Fitting a minibinder to an SRPBCC domain-containing protein

This site, on an SRPBCC domain-containing protein from Streptosporangiales, mixes loop tryptophans and histidines with acidic and basic side chains. A binder has to cover the rings without stranding a charge or hydrogen-bonding group away from water. All structures and binding outcomes here were predicted by computer, not measured.

Target sequence: MTGAHDKLAILDEAQDGSLVLRFDRTYPCPQTKVWHTITDTNELSRWFDPWIDYEASSLHFTEGARLSFVAHDSHILHTQSGEVTRADPPHLLEFARASQLLRWQLTADGGGACQLTLTITDDWRTGLTANAPRVHAMLDALRARLSGTRPPPPDLDKLRRAYEHTFR

Starting binder, 74 residues: MVKSIKLAGLKFKVEMSEETIKRFEEFINSLPEDEKEKLAKKIRAILKENPDGAKVPLPVPDGELHFPLSFDNN

Modelled complex:
């Protein structure tokens, strides 16, 4: 039996006391394909946060751009503002979403694959660590999208159990 | 059911089943005071952008639930 392919996230404390949740992944795709897949709104709609109403949202990742993440729900829509704080295609995207800072860093590894580091910076430990299973599943869905396959529904209970002892 | 909740100086309404509200209250009461303040700050920011209310995902012992929240102006 092969073990889990993808490492669990690591939680670190930054110099300013904020918390940083870090995911490291290797994708068997060129860096430019990964960059397109994480920055194109149509691509995002296929693998990224399923609660987002992508047609109602404004997700254009140019440095300094304002972002609008509109969650679609049958009864109540809610909006979270964001801002692209850094953009250096095809290497680095950093944006704020609500009170979190997300940093996507891509590096070609010389074998036609791409290393991706996602960090999420926040000061609320309980929420940040509780969200790690969902972000893990989201990055698994990114792998499926890059491979041209449909991601299976995530087993969040299994992921929660895997993370249960990681941040104690 | 609609219940008014106070969290670190924030007053807001939750509209959920009585059972779900009880689980939500158990969650917030289990938090250290500094974590309660951080959660309240996040809820306040969301509701400021969504004055008619919002569904907010919150971690609870059995998973994640979306809670319809709105300001309590009383």
């Amino acid at each position: 039996m092969t073990g889990a392919h993808d490492k669990l996230a690591i939680l670190d404390e930054a110099q300013d006391g904020s918390l940083v949740l870090r995911f490291d992944r290797t994708y068997p795709c060129p860096q430019t394909k990964v960059w397109h897949t994480i920055t194109d709104t149509n691509e995002l709609s296929r693998w990224f946060d399923p609660w987002i109403d992508y047609e109602a949202s404004s997700l254009h990742f140019t440095e300094g751009a304002r972002l609008s993440f509109v969650a679609h729900d049958s009864h109540i829509l809610h909006t979270q503002s964001g801002e692209v704080t850094r953009a250096d295609p095809p290497h680095l995207l950093e944006f704020a979403r609500a009170s979190q800072l997300l940093r996507w860093q891509l590096t070609a590894d010389g074998g036609g694959a791409c290393q991706l580091t996602l960090t999420i910076t926040d000061d609320w430990r309980t929420g940040l660590t509780a969200n790690a299973p969902r972000v893990h599943a989201m990055l698994d869905a990114l792998r499926a999208r890059l491979s041209g396959t449909r991601p299976p529904p995530p087993d969040l209970d299994k992921l929660r159990r895997a993370y249960e002892h990681t941040f104690r | 059911m609609v219940k008014s909740i106070k969290l670190a100086g924030l007053k807001f309404k939750v509209e959920m089943s009585e059972e779900t509200i009880k689980r939500f209250e158990e969650f917030i009461n289990s938090l250290p005071e500094d974590e309660k303040e951080k959660l309240a700050k996040k809820i306040r920011a969301i509701l400021k952008e969504n004055p008619d209310g919002a569904k907010v995902p919150l971690p609870v012992p059995d998973g994640e639930l979306h809670f319809p929240l709105s300001f309590d102006n009383n």

Step 1. The P59D swap was predicted to help binding. In the binder's third strand, Pro59 had rested against the target's Trp124 and Ala130. Aspartate gave up the tryptophan but kept Ala130, hydrogen-bonded to Asn131 and formed a salt bridge with Arg134, while the binder's Pro61 settled against the target's Thr126. A carboxylate probably suited this polar, positively charged helix face. The variant became the best design so far.

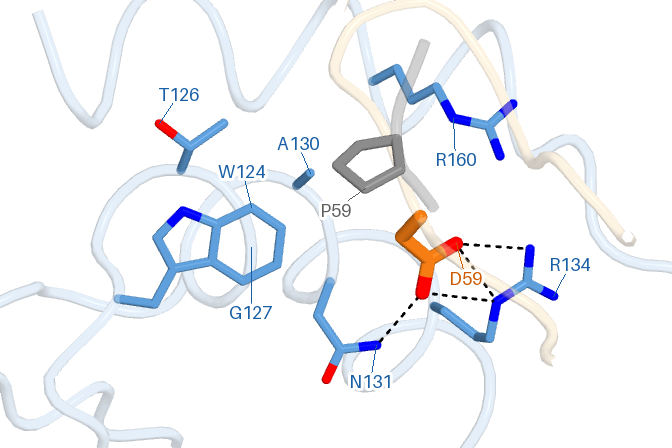
P59D near the target's Ala130, Asn131 and Arg134, with the old side chain gray, the new one orange and target residues blue. The close-ups each come from a single predicted structure, whose polar contacts are dashed; the text goes by what most predictions agree on, which may be fewer bonds.

Step 2. With K38L, K42M and V56E, the binder was expected to bind far less tightly, and no reliable pose emerged. In its second helix, Lys38 had hydrogen-bonded to the target's Asp123 backbone, and Lys42 to Ser99 while pairing with Asp122. Both also flanked Trp124. Leucine and methionine cannot make those polar bonds, though the charge added at strand residue Val56, which had only grazed the target's His78, may also have mattered. All were dropped.

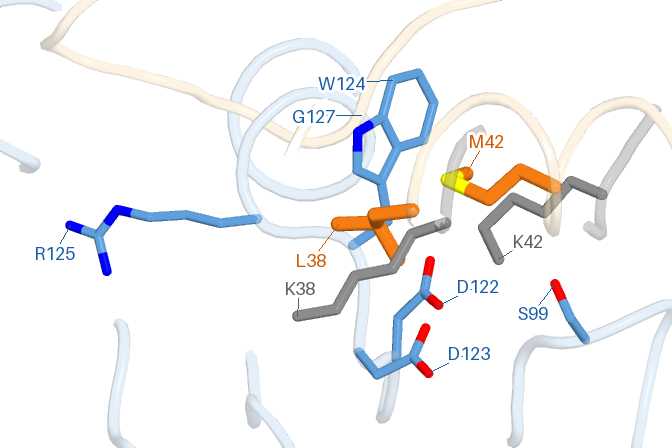
K38L and K42M, overlaid on the earlier pose, near the target's Ser99, Asp122, Asp123 and Trp124.

Step 3. For F27I, L39E and E64D, the predicted binding outlook was strongly negative, with no dependable pose. The binder's Phe27, in the first helix, and Leu39, in the second, had both covered the target's Trp124. Isoleucine offered less surface, and glutamate brought charge to a greasy spot. In the fourth strand, shortening Glu64 might also have strained its salt bridge to the target's Arg134. None was kept.

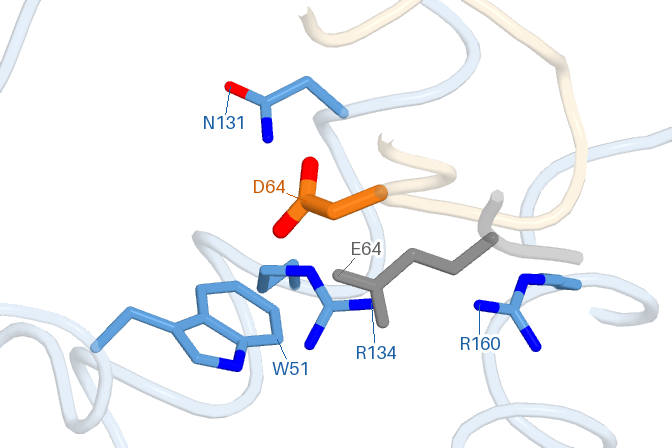
E64D, overlaid on the earlier pose, near the target's Trp51 and Arg134.

Step 4. The predicted effect of F27W, E49R and H66L was much weaker binding, and the complex could not be modelled with confidence. Tryptophan may have crowded the binder's Phe27 site beside the target's Trp124 and Thr126. The other swaps removed helical Glu49's hydrogen bonds to the target's Ser81 and strand residue His66's ring contact with Trp51. Their effects could not be separated, and all were discarded.

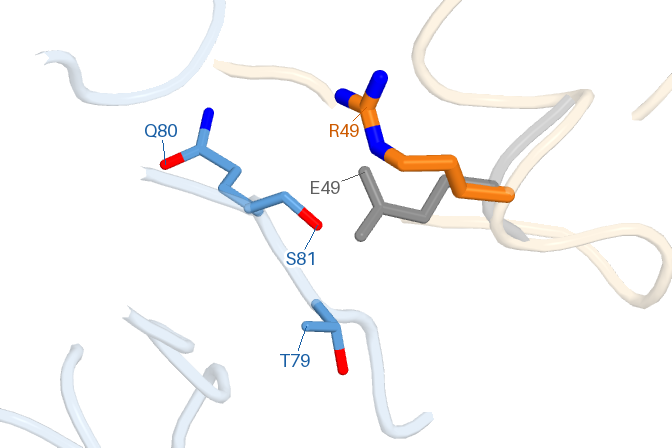
E49R, overlaid on the earlier pose, near the target's Thr79, Gln80 and Ser81.

Step 5. Together, V2T, N50F and P57N were predicted to help binding. In a binder loop, Phe50 lay against the target's His78 and Thr79, giving up asparagine's hydrogen bond to the Thr79 backbone. In the strands, Asn57 touched the target's Trp51 as proline had, and position 2 stayed off the interface. The binder's Glu35 also gained a backbone hydrogen bond to the target's Trp124. No single swap could take the credit, and all were carried forward.

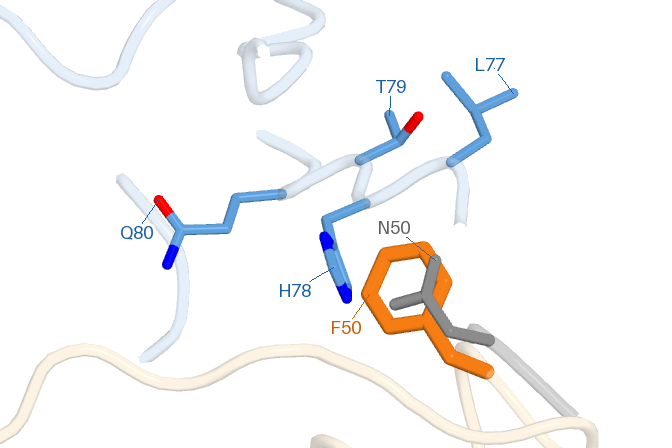
N50F beside the target's Leu77, His78 and Thr79.

Step 6. With P68K, the binder was expected to bind more tightly. Pro68, in its fourth strand, had made no lasting contact, whereas lysine reached the target's Ile76. Its long hydrocarbon stem may have supplied packing, or removing proline may have eased the strand. Although Glu35's new backbone bond disappeared, this became the best design so far.

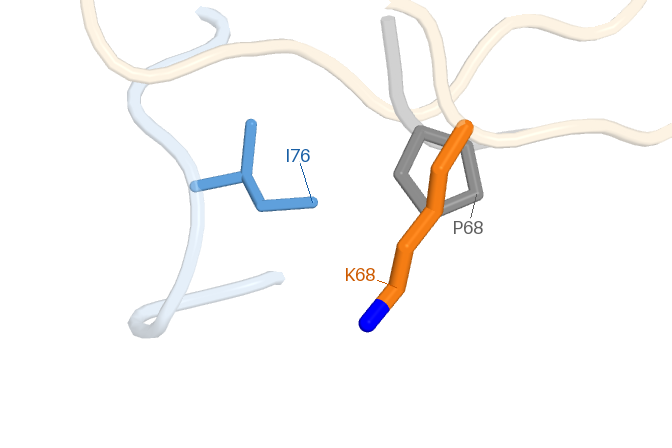
P68K beside the target's Ile76.

Step 7. For S17D, the predicted outlook was neutral. Neither side chain at this binder loop position engaged the target. Elsewhere, the binder's Lys55 lost its salt bridge to the target's Asp73 and its contact with Ile76, at no apparent cost. Serine stayed.

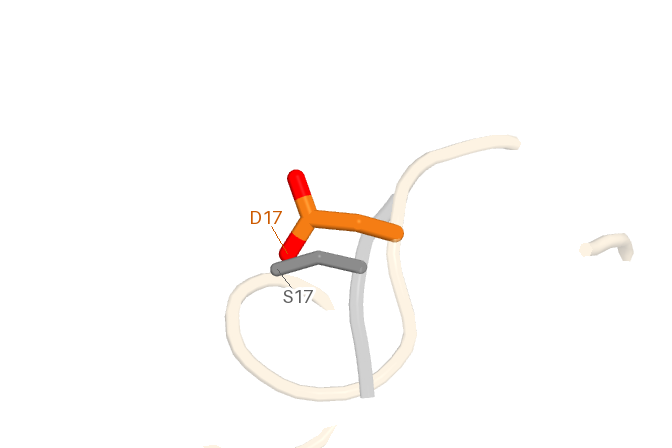
S17D, with no target residue near enough to be drawn.

Step 8. The computed effect of E49K, F50S and A54V was neither stronger nor weaker binding. The binder's Lys49 lost glutamate's hydrogen bond to the target's Ser81 backbone, and Ser50 abandoned phenylalanine's contacts with Leu77, His78 and Thr79. Val54, in the third strand, leaned on the target's Leu77 and His78 more than alanine had. Either it compensated or the lost contacts mattered little. The swaps were not adopted.

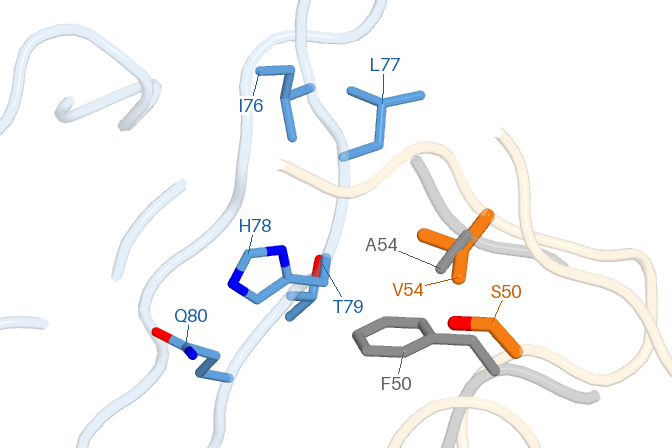
F50S and A54V near the target's Leu77, His78 and Thr79.

Step 9. The L58I swap was predicted to hurt binding. From the binder's third strand, leucine had reached the target's Trp124, but isoleucine made no sustained contact. Branching closer to the backbone probably left its bulk short of the ring. Leucine was retained.

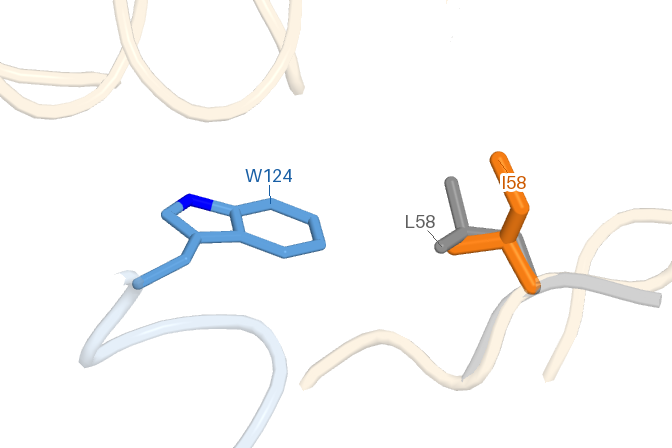
L58I near the target's Trp124.

Step 10. With F50D, the binder was expected to bind about as tightly. Aspartate only brushed the target's His78 and Thr79, where phenylalanine had covered both and Leu77 too. This suggested that the aromatic ring contributed little, even in step 5. The best design so far stood.

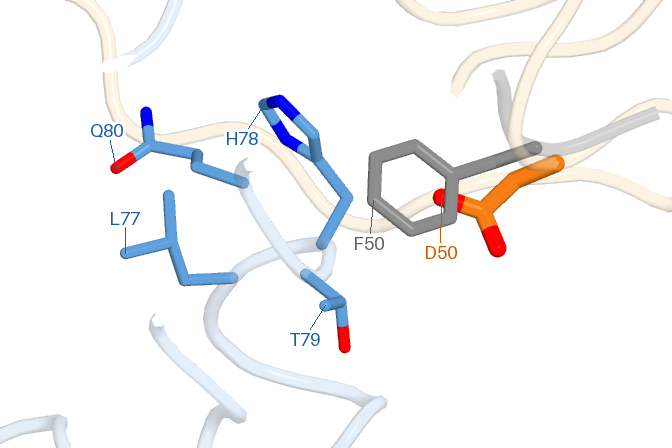
F50D near the target's Leu77, His78 and Thr79.

Step 11. For G9D, F50N and K55Y, the predicted outlook was positive. In the binder's third strand, Tyr55 traded lysine's salt bridge with the target's Asp73 for packing on His75, and its main chain hydrogen-bonded to that of His78. The binder's His66 now touched the target's Ile76 and bonded to its backbone. The restored Asn50 met His78, while loop residue Asp9 stayed clear of the target. A closer fit along this target loop was a plausible cause, though no swap was isolated. All were carried forward.

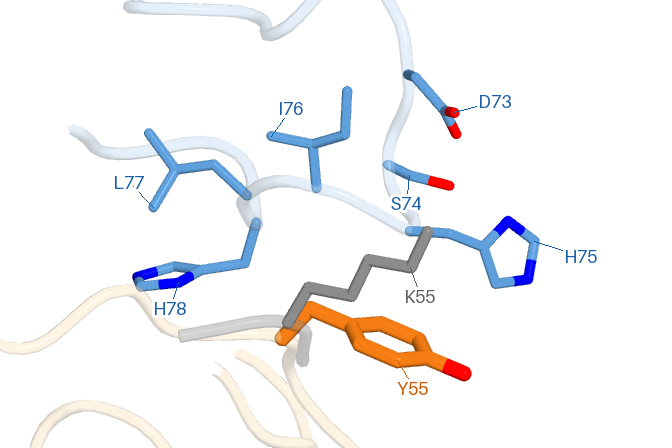
K55Y beside the target's Asp73, His75, Ile76 and His78.

Step 12. The expected effect of L39V, A54P and P61S was much weaker binding, with no trustworthy pose. The replaced binder residues had touched the target's Trp124, His78 and Thr126, respectively. Valine shortened the reach, proline removed a backbone NH from the third strand, and serine probably loosened a loop. Any could have been responsible, and none was kept.

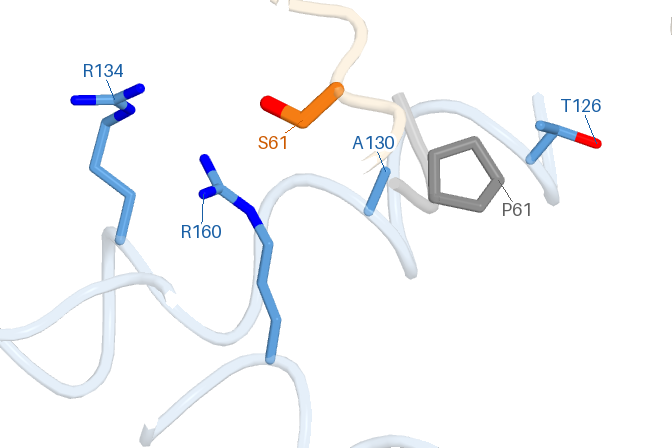
P61S, overlaid on the earlier pose, near the target's Thr126 and Ala130.

Step 13. The L31Y swap was predicted to hurt binding badly. In a binder loop, leucine had touched the target's Thr126. Tyrosine reached Trp124 as well, but the binder's Pro61 lost its contact with Thr126. The larger ring may have disturbed a snug fit, though the contacts hardly explained so large a drop. Leucine stayed.

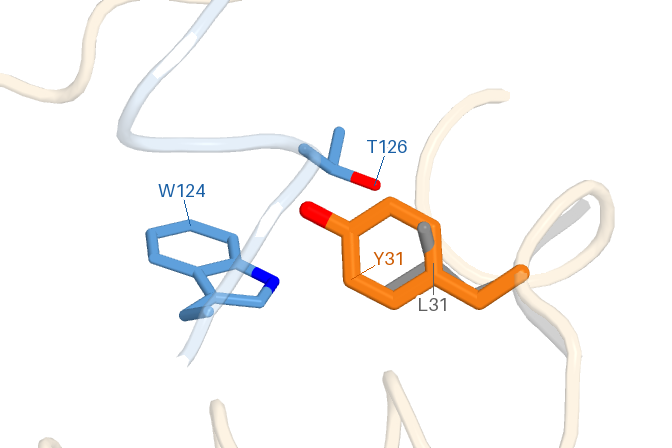
L31Y beside the target's Trp124 and Thr126.

Step 14. With V56P, D59I and E64S, the binder was expected to bind far less tightly. Ile59 still lay against the target's helix but could not hydrogen-bond to Asn131, and both binder salt bridges to Arg134, from Asp59 and Glu64, were gone. Pro56 may also have distorted the third strand, and the binder's His66 lost its bond to the target's Ile76 backbone. The charge loss was a likely contributor, consistent with step 1. All were dropped.

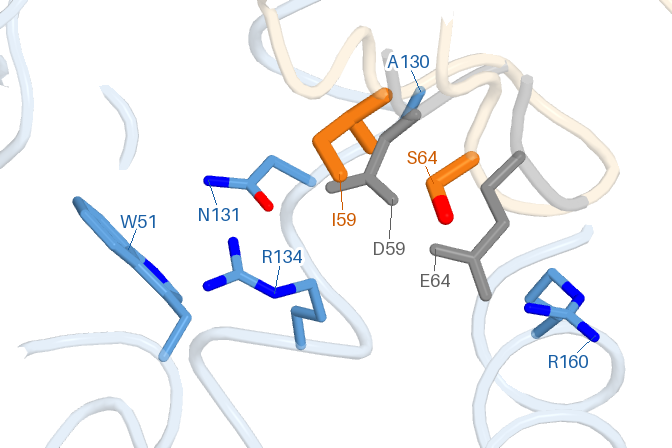
D59I and E64S near the target's Ala130, Asn131 and Arg134.

Step 15. For E35Y, K38Q and A54V, the predicted outlook was strongly negative, and no convincing pose was found. From the binder's second helix, Glu35 had hydrogen-bonded to the target's Trp124 and Thr126 and to the backbone of Arg125 and Thr126, a network tyrosine could hardly reproduce. Glutamine removed Lys38's charge beside the target's Asp123. Since A54V had been tolerated in step 8's combination, suspicion fell on the helix swaps. None was adopted.

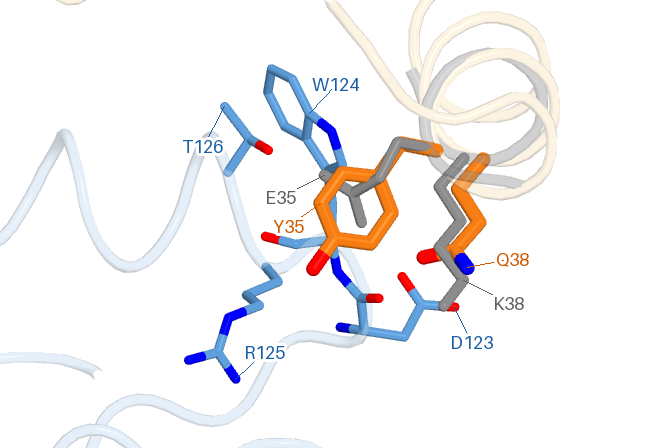
E35Y and K38Q, overlaid on the earlier pose, near the target's Asp123, Trp124, Arg125 and Thr126.

Step 16. The predicted effect of L39R was far weaker binding, again without a credible pose. Here the binder's Leu39 changed alone, so the loss traced to this helix position against the target's Trp124. A long, charged side chain probably could not fit where leucine had nestled. Leucine was retained.

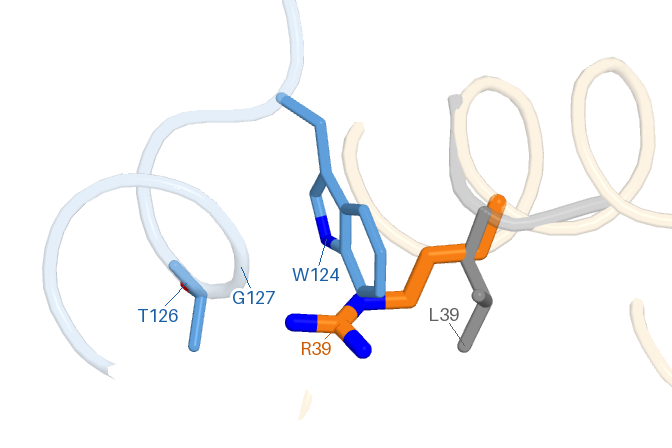
L39R near the target's Trp124 and Thr126.

The best design overall came from step 11, carrying V2T, G9D, K55Y, P57N, P59D and P68K. Its interface was modelled with confidence, and it was predicted to bind far better than the starting binder.

Final sequence: MTKSIKLADLKFKVEMSEETIKRFEEFINSLPEDEKEKLAKKIRAILKENPDGAYVNLDVPDGELHFKLSFDNN

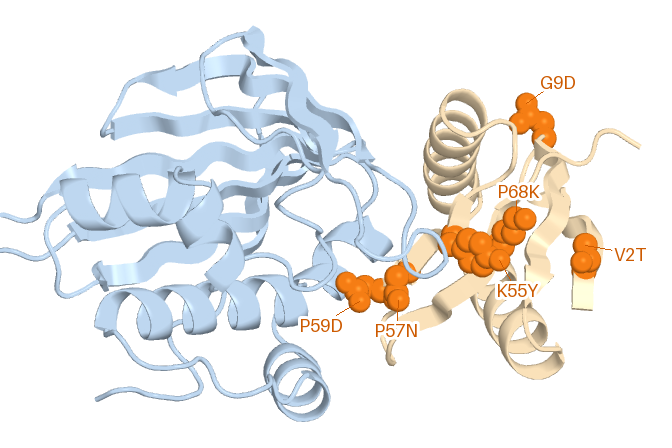
The final complex, with the target pale blue, the binder pale orange and side chains that differ from the start as orange spheres.

The predictions favored a close hydrophobic fit around the target's Trp124 and Thr126, with leucines at binder positions 31, 39 and 58, each supported by a single swap. Phe27 completed that patch, and Glu35, Lys38 and Lys42 supplied polar bonds around it, though these were changed only in combinations. Facing the target's Asn131 and Arg134, the predictions favored aspartate at binder position 59, with Glu64 alongside. Along the target's His75 to His78, the best design used Tyr55, His66 and backbone hydrogen bonds. Lysine was preferred to proline at 68, although its contact did not persist, and position 50 was permissive. The changes to avoid were added charge, extra bulk or altered branching around the target's Trp124, and probably any loss of the acids facing Arg134.